Editing a Minibinder for the Lipoprotein Blc

The target is Blc, a bacterial outer membrane lipoprotein. Its site combines strands bearing many charged and polar side chains with loops rich in aromatic ones. The binder is a 78-residue miniprotein. All structures here are predicted, and every outcome is computed from them, not measured.

Target sequence: MKLLRQCLLISISVLLLGCTGMPESVKPVSNFELNRYLGKWYEIARLDHSFERGLDNVSATYSLNDDGSVKVLNRGWDTEDLEWSEAEGKAKFVESKDIAHLKVSFFGPFYGSYVVYYLEPDYSVALVSGYNSDYFWILSRTPSIESSQLEKYVKRANVAGFDTENLIFPKHDKAQVN

Starting binder: MARKKRTVEITTDEDYKILDGAEDATLDDLLSDKTKEELIAKGFDFEKDPFIIFVFKRKFKDKDGNIKTKLIIPYEED

Modelled complex:
């Protein structure tokens, strides 16, 4: 009885999870090649949330674990404490490896949605959504991008329903030591 | 009645693992008594069966050089 109810709750939670969902306006990139996505990404823009509040020089580095999952290493400069902050996580595909819908955990069995819904053909810039429209990032291989490029990505995010008026654009003045 | 969105944040000396295969585990199962007491002091109520949206974990070095862990837990409750 307990085991059966737990299995049903887990199944329902997985099927109904807002944690691994996405906004209706986005779809994950298909034909995704994880090996090309690995390495370091700089956070060009974010919608602010408590996890990253007060951080700048934010970067994420992705590498493969032996079991085929993705190691996530996030770094940010805490502007209040004047110190580096790091988060290590594990990402797994929600669907198949060629669909850019992942889930990321930093603690226990708690996973959050990570959806690459736009990706430049050369894997230079990615637009990433969380489980709803409160979570959004623009990631780049370089710590800065041209302003005309940035305007294009911000417009794309606005069309997708993200609150682009409240985007934060972190500094990357420590990129050479990050 | 709409569920309320809240966030609780604590700093701890403990380092918590990422787990596979423990999908029915709760924060109550995973956290030390000390950490649970600190969450309760910050207004977190384990008895309300809160829905955990995420658990963010990050490490930093304090002024004395000690490694600390910050847990940031957005959740919903009745």
């Amino acid at each position: 009885m307990k085991l059966l109810r737990q299995c049903l709750l887990i199944s329902i939670s997985v099927l109904l999870l807002g944690c691994t969902g996405m906004p209706e306006s986005v779809k994950p990139v298909s034909n995704f090649e994880l090996n090309r996505y690995l390495g370091k990404w700089y956070e060009i823009a974010r919608l602010d949330h408590s996890f990253e509040r007060g951080l700048d020089n934010v970067s994420a580095t992705y590498s493969l674990n032996d079991d085929g999952s993705v190691k996530v290493l996030n770094r940010g400069w805490d502007t209040e404490d004047l110190e580096w902050s790091e988060a290590e996580g594990k990402a797994k595909f929600v669907e198949s490896k060629d669909i850019a819908h992942l889930k990321v955990s930093f603690f226990g069995p708690f996973y959050g949605s990570y959806v690459v819904y736009y990706l430049e053909p050369d894997y230079s810039v990615a637009l990433v959504s969380g489980y709803n429209s409160d979570y959004f990032w623009i990631l780049s291989r370089t710590p800065s991008i041209e302003s005309s490029q940035l305007e294009k990505y911000v417009k794309r995010a606005n069309v997708a329903g993200f609150d682009t008026e409240n985007l934060i654009f972190p500094k990357h003045d420590k990129a050479q030591v990050n | 009645m709409a569920r309320k969105k809240r966030t609780v944040e604590i700093t701890t000396d403990e380092d918590y693992k990422i787990l596979d295969g423990a999908e029915d585990a709760t924060l109550d199962d995973l956290l030390s008594d000390k950490t649970k007491e600190e969450l309760i002091a910050k207004g977190f109520d384990f008895e309300k069966d809160p829905f955990i949206i995420f658990v963010f974990k990050r490490k930093f070095k304090d002024k004395d050089g000690n490694i600390k862990t910050k847990l940031i837990i957005p959740y919903e409750e009745d």

Each design edits the parent, meaning the best binder so far, and is compared with it. Target residues are marked as Blc's; all others belong to the binder.

Problem: Do L30K and I52K together improve predicted binding?

Solution: No, it falls sharply. In the parent, loop residue L30 rests against Blc's F107 and F110, and I52, in the second strand, also meets Blc's F110. The variant cannot be placed reliably, so its contacts are unknown. Charged lysines probably suit these greasy rings poorly, though neither edit is tested alone. The starting binder remains the parent.

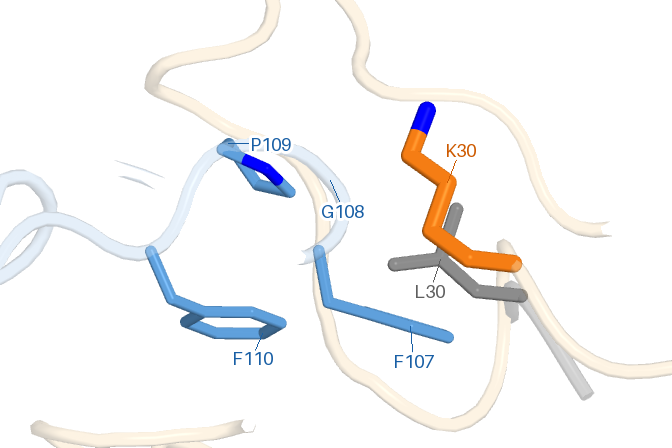
L30K near Blc's F107 and F110, with the old side chain gray, the new one orange and target residues blue. In every panel, a dashed line is a polar contact in that particular model; the text follows the consensus of the predictions, so the two can differ.

Problem: Is K5N with F54V an upgrade or a downgrade?

Solution: A large predicted downgrade, so the parent stays. K5, in the first strand, only grazes Blc's N132 and D134, while F54, in the second, lies against Blc's Y111 and G112. Again no trustworthy pose emerges. Valine may be too small to replace the ring, but losing the lysine could also matter.

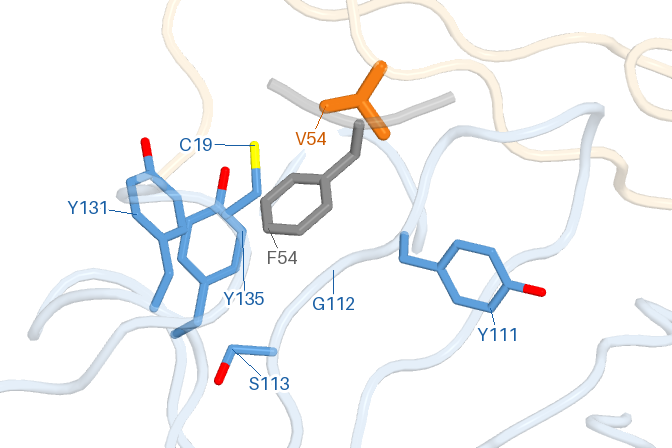
F54V, laid onto the earlier pose, near Blc's Y111, G112 and Y131.

Problem: Should we worry that I18V might wreck binding?

Solution: No, it is predicted to enhance it, and this design becomes the parent. Loop residue I18 touches Blc's G89, K90, S105 and F106; valine keeps only the last two. One carbon fewer may fit more comfortably, but the contacts do not explain the gain.

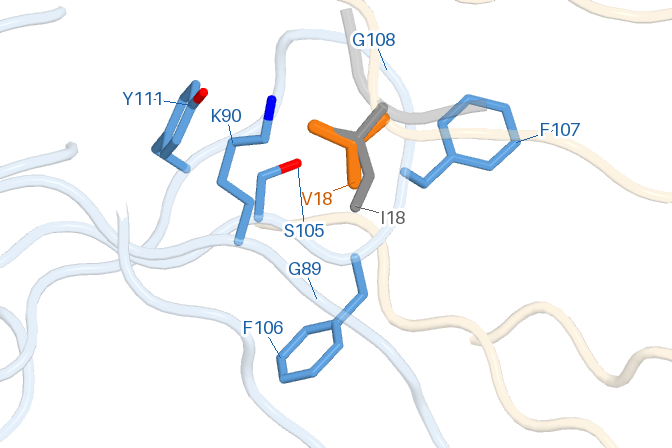
I18V beside Blc's G89, K90, S105 and F106.

Problem: Is binding lost with Y16L?

Solution: No, predicted binding is preserved. Leucine leans on Blc's F107 as tyrosine does, suggesting that this loop position needs no ring. Elsewhere, K70 gains a salt bridge to Blc's D78. With no clear advantage, the edit is not kept.

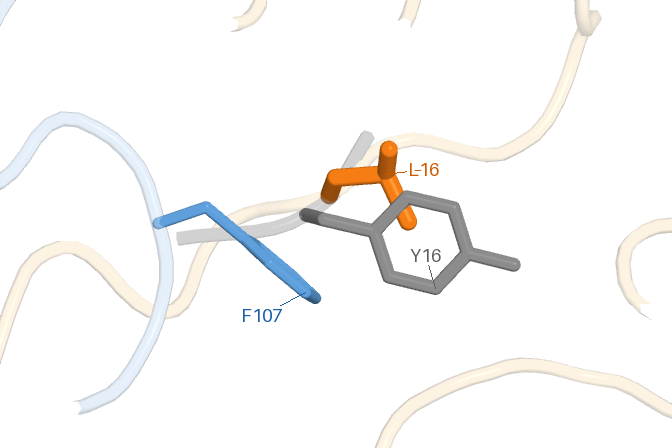
Y16L next to Blc's F107.

Problem: Do A22V and I72K loosen the binder's hold?

Solution: No, the modelled hold is about the same, and the parent stays. In the loop, valine turns a glancing touch on Blc's P109 into a fuller contact. In the third strand, I72 sits against Blc's S50 and F51, whereas lysine hydrogen-bonds to the backbone of that serine. Gains and losses may cancel.

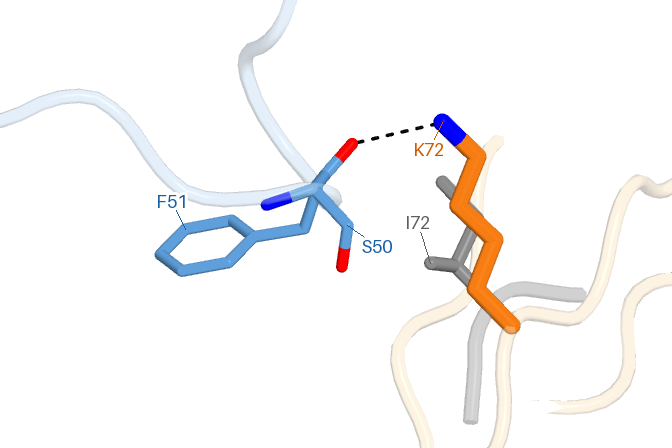
I72K beside Blc's S50 and F51.

Problem: Does D24N make the binder bind better?

Solution: No, predicted binding hardly moves. Loop residue D24 only brushes Blc's L8, and asparagine finds no lasting partner, so the charge seems unimportant here. The parent is unchanged.

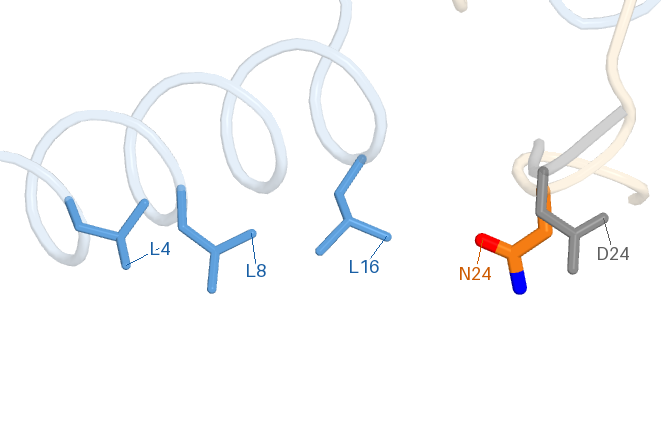
D24N with Blc's L4, L8 and L16.

Problem: Is I52K with L71M a step up or down?

Solution: A long step down in the prediction, and neither edit is kept. K52 still reaches Blc's F110, and M71, in the third strand, still meets Blc's F107, so lost partners do not explain it. Both designs carrying I52K fare badly, which suggests, without isolating it, a cost for putting charge against that ring.

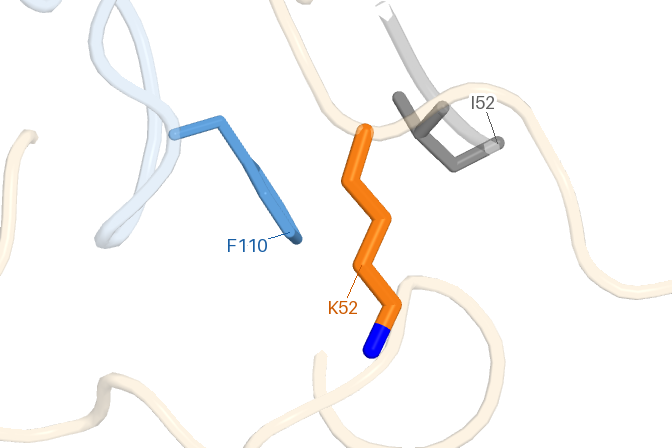
I52K against Blc's F110.

Problem: Is there reason to fear D24H with I53W?

Solution: No, the pair seems to leave predicted binding alone. H24 has no stable partner. In the second strand, I53 touches Blc's Y131, and tryptophan spreads to Blc's F51 and Y135 as well. However, R58 loses its hydrogen bond to the backbone of Blc's F51, perhaps offsetting the extra surface. The parent stands.

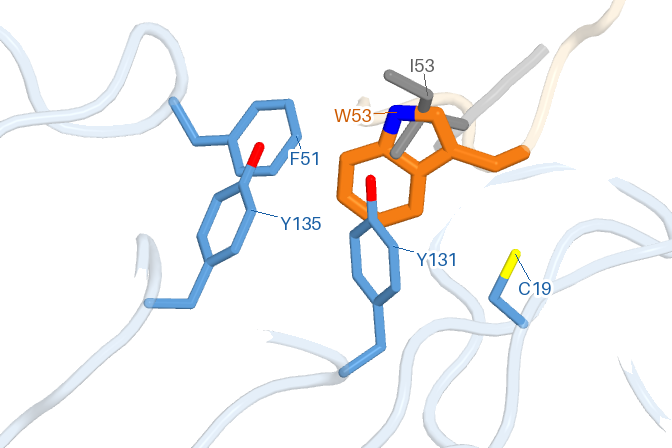
I53W among Blc's F51, Y131 and Y135.

Problem: Is binding lost with D20E and L27Y?

Solution: Yes, predicted binding declines steeply, and both loop edits are dropped. D20, although near Blc's like-charged D67, forms salt bridges with Blc's K90 and K92; the longer glutamate keeps only the second. L27 touches Blc's F107 and F110, while tyrosine keeps only the latter. Either poorer fit could be responsible.

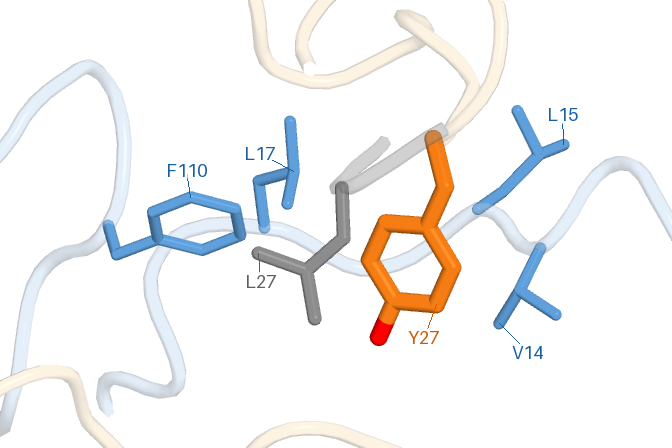
L27Y near Blc's V14, L15, L17 and F110, with the old binder laid onto the new pose.

Problem: Do F56H and P74L weaken the hold on Blc?

Solution: No, the predicted hold becomes firmer, and both edits enter the parent. In the second strand, histidine keeps the phenylalanine's contacts with Blc's F51 and F106 but gives up Blc's A87. In the third, leucine meets Blc's F51 as proline does. Elsewhere, K5 gains a hydrogen bond to Blc's Y131, and K70 a salt bridge to Blc's D78. The binder may settle better overall, but neither edit can take sole credit.

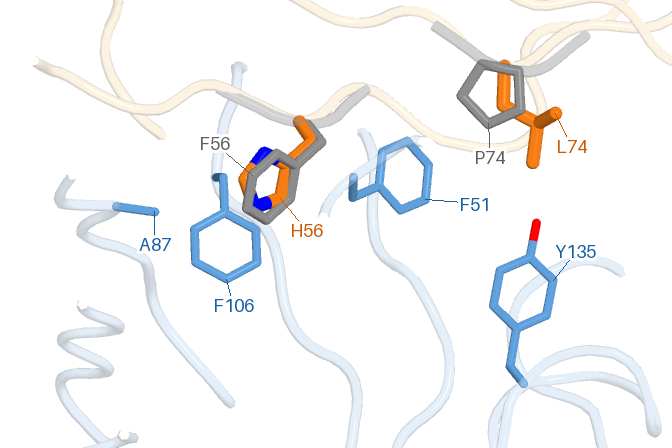
F56H and P74L with Blc's F51, A87, F106 and Y135.

Problem: Does Y16L with F51E improve binding?

Solution: No, it is computed to stay about level, so the parent stays. L16 keeps the contact with Blc's F107. The binder's F51, in the second strand, touches Blc's C19, while glutamate has no steady partner, so that contact appears dispensable. K57 gains contact with Blc's F107, but V18 leaves Blc's S105, and K17 and L19 lose their backbone hydrogen bonds to Blc's G108.

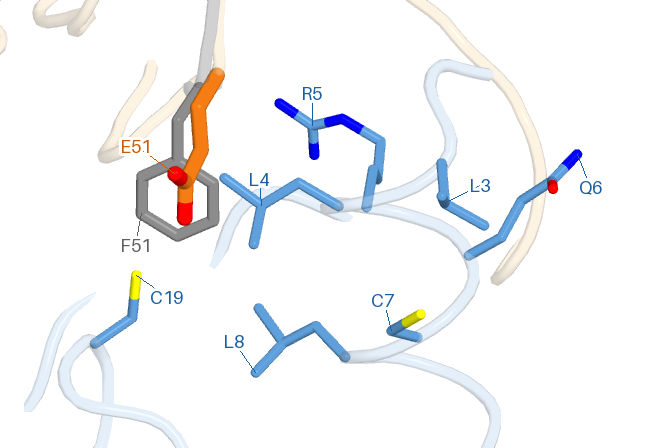
F51E with Blc's C19 and residues L3 to L8.

Problem: On this parent, is Y16L alone an upgrade or a downgrade?

Solution: Neither; the prediction is a sideways move, and the edit is set aside. Leucine again replaces tyrosine against Blc's F107. The same shifts at K17, V18, L19 and K57 appear, so they do not require F51E.

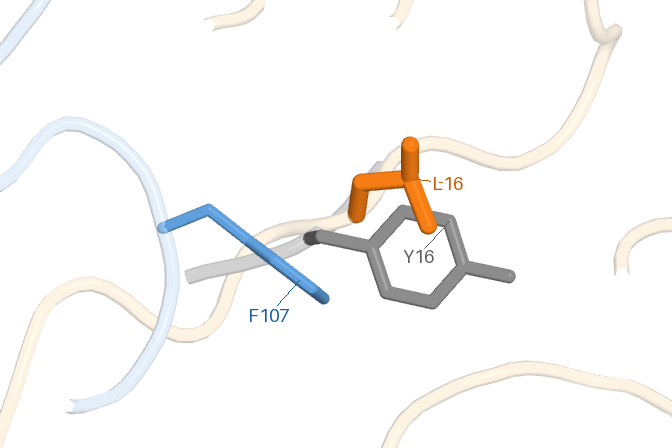
Y16L against Blc's F107.

Problem: Might Y16L with K57A wreck binding?

Solution: No, binding is expected to improve, and both edits join the parent. L16 still meets Blc's F107. K57, in the second strand, lies against Blc's F106 and hydrogen-bonds to its backbone; alanine only skims Blc's A87, F106 and F107. Since Y16L alone is neutral, K57A seems to make the difference, at least alongside leucine. Removing a long, charged side chain may let the loop sit better: V18 regains Blc's G89, and the backbone bonds to Blc's G108 survive this time.

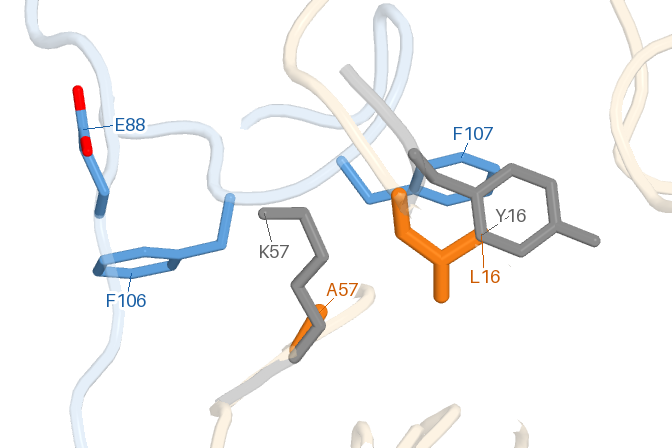
K57A and Y16L near Blc's E88, F106 and F107.

Problem: Is binding lost with L30N and K59D?

Solution: Yes, the predicted loss is large, and the parent stays. Asparagine keeps L30's contact with Blc's F107 but loses Blc's F110, and L27 also slips off Blc's F107. In the second strand, D59 preserves the lysine's backbone hydrogen bonds to Blc's S85 and E86. A polar residue probably suits position 30 poorly, as with L30K, though a new negative charge near Blc's E86 could also hurt.

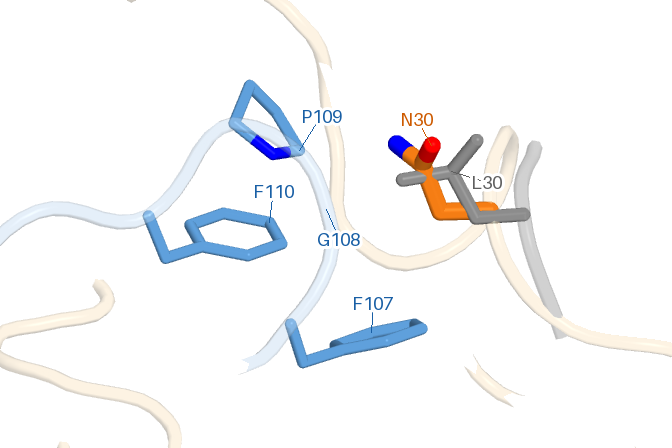
L30N beside Blc's F107 and F110.

Problem: Do L16A and R58E reduce the binder's hold?

Solution: Yes, the modelled hold is reduced, and neither is kept. Alanine still touches Blc's F107. R58, in the second strand, forms a salt bridge with Blc's D78, hydrogen-bonds to Blc's S85 and rests on Blc's L55 and A87. Glutamate merely touches Blc's S85 and A87. Reversing the charge on this acidic surface is a plausible cause, though the smaller alanine may contribute.

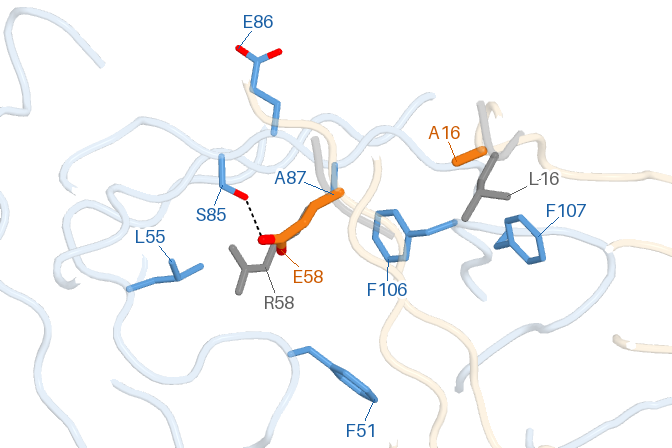
R58E and L16A with Blc's L55, S85, E86, A87 and F107.

Problem: Do L16I and L27V make the binder bind better?

Solution: No, it is predicted to bind worse, so the parent stays. Isoleucine keeps the contact with Blc's F107, but V27 reaches only Blc's F110, where leucine spans both rings. Tyrosine loses the same contact, hinting that leucine's shape matters, although neither replacement is tested alone.

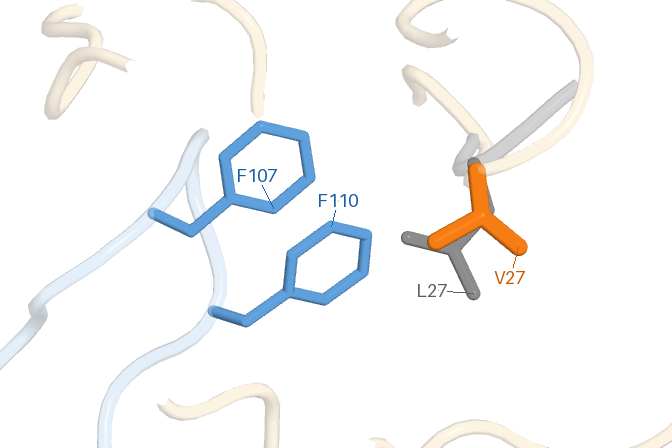
L27V near Blc's F107 and F110.

Problem: Is L19F with F54Y an upgrade or a downgrade?

Solution: Neither, by prediction, and the edits are not kept. In the loop, F19 still touches Blc's G108 and adds Blc's P109, but loses the leucine's backbone hydrogen bond. Y54 keeps Blc's F51, Y111 and G112, trades Blc's F106 for F110, and hydrogen-bonds to the backbone of Blc's V104. Keeping a ring here appears to be tolerated.

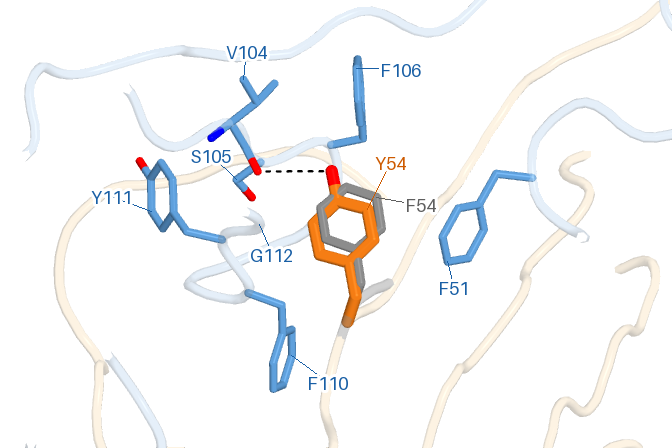
F54Y among Blc's F51, V104, F106, F110, Y111 and G112.

The best design carries Y16L, I18V, F56H, K57A and P74L. It has a confidently modelled interface and is predicted to bind far better than the starting binder.

Final binder: MARKKRTVEITTDEDLKVLDGAEDATLDDLLSDKTKEELIAKGFDFEKDPFIIFVHARKFKDKDGNIKTKLIILYEED

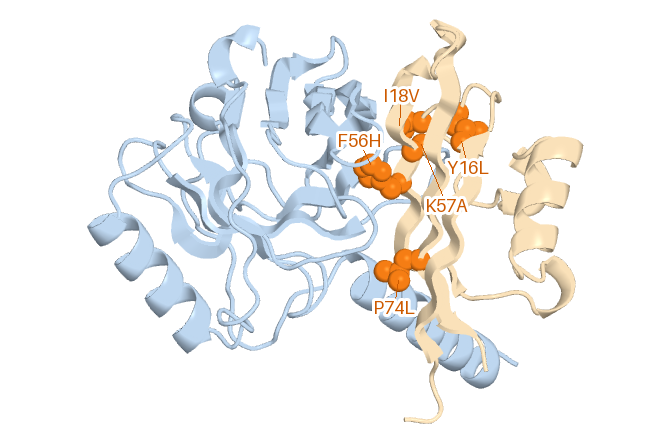
The whole final complex, with Blc pale blue, the binder pale orange and side chains that differ from the start as orange spheres.

The predictions favor a nonpolar cover over Blc's F107 and F110, supplied by L16, L27, L30, L31, I52 and V55. Next to it, they favor valine at 18, an aromatic ring at 54, a small residue at 57, and H56 together with L74 against Blc's F51. Backbone hydrogen bonds tie K17 and L19 to Blc's G108, and K59 to Blc's S85 and E86.

Around this core, the favored design matches charges: D20 with Blc's K90 and K92, R58 and K70 with Blc's D78, and K5 with Blc's D134. Positions 24 and 51 appear forgiving. The changes to avoid, all inferred from paired edits, are polar or charged side chains at 30 and 52, replacing leucine at 27, shrinking 54, lengthening D20, and placing acids at 58 or 59.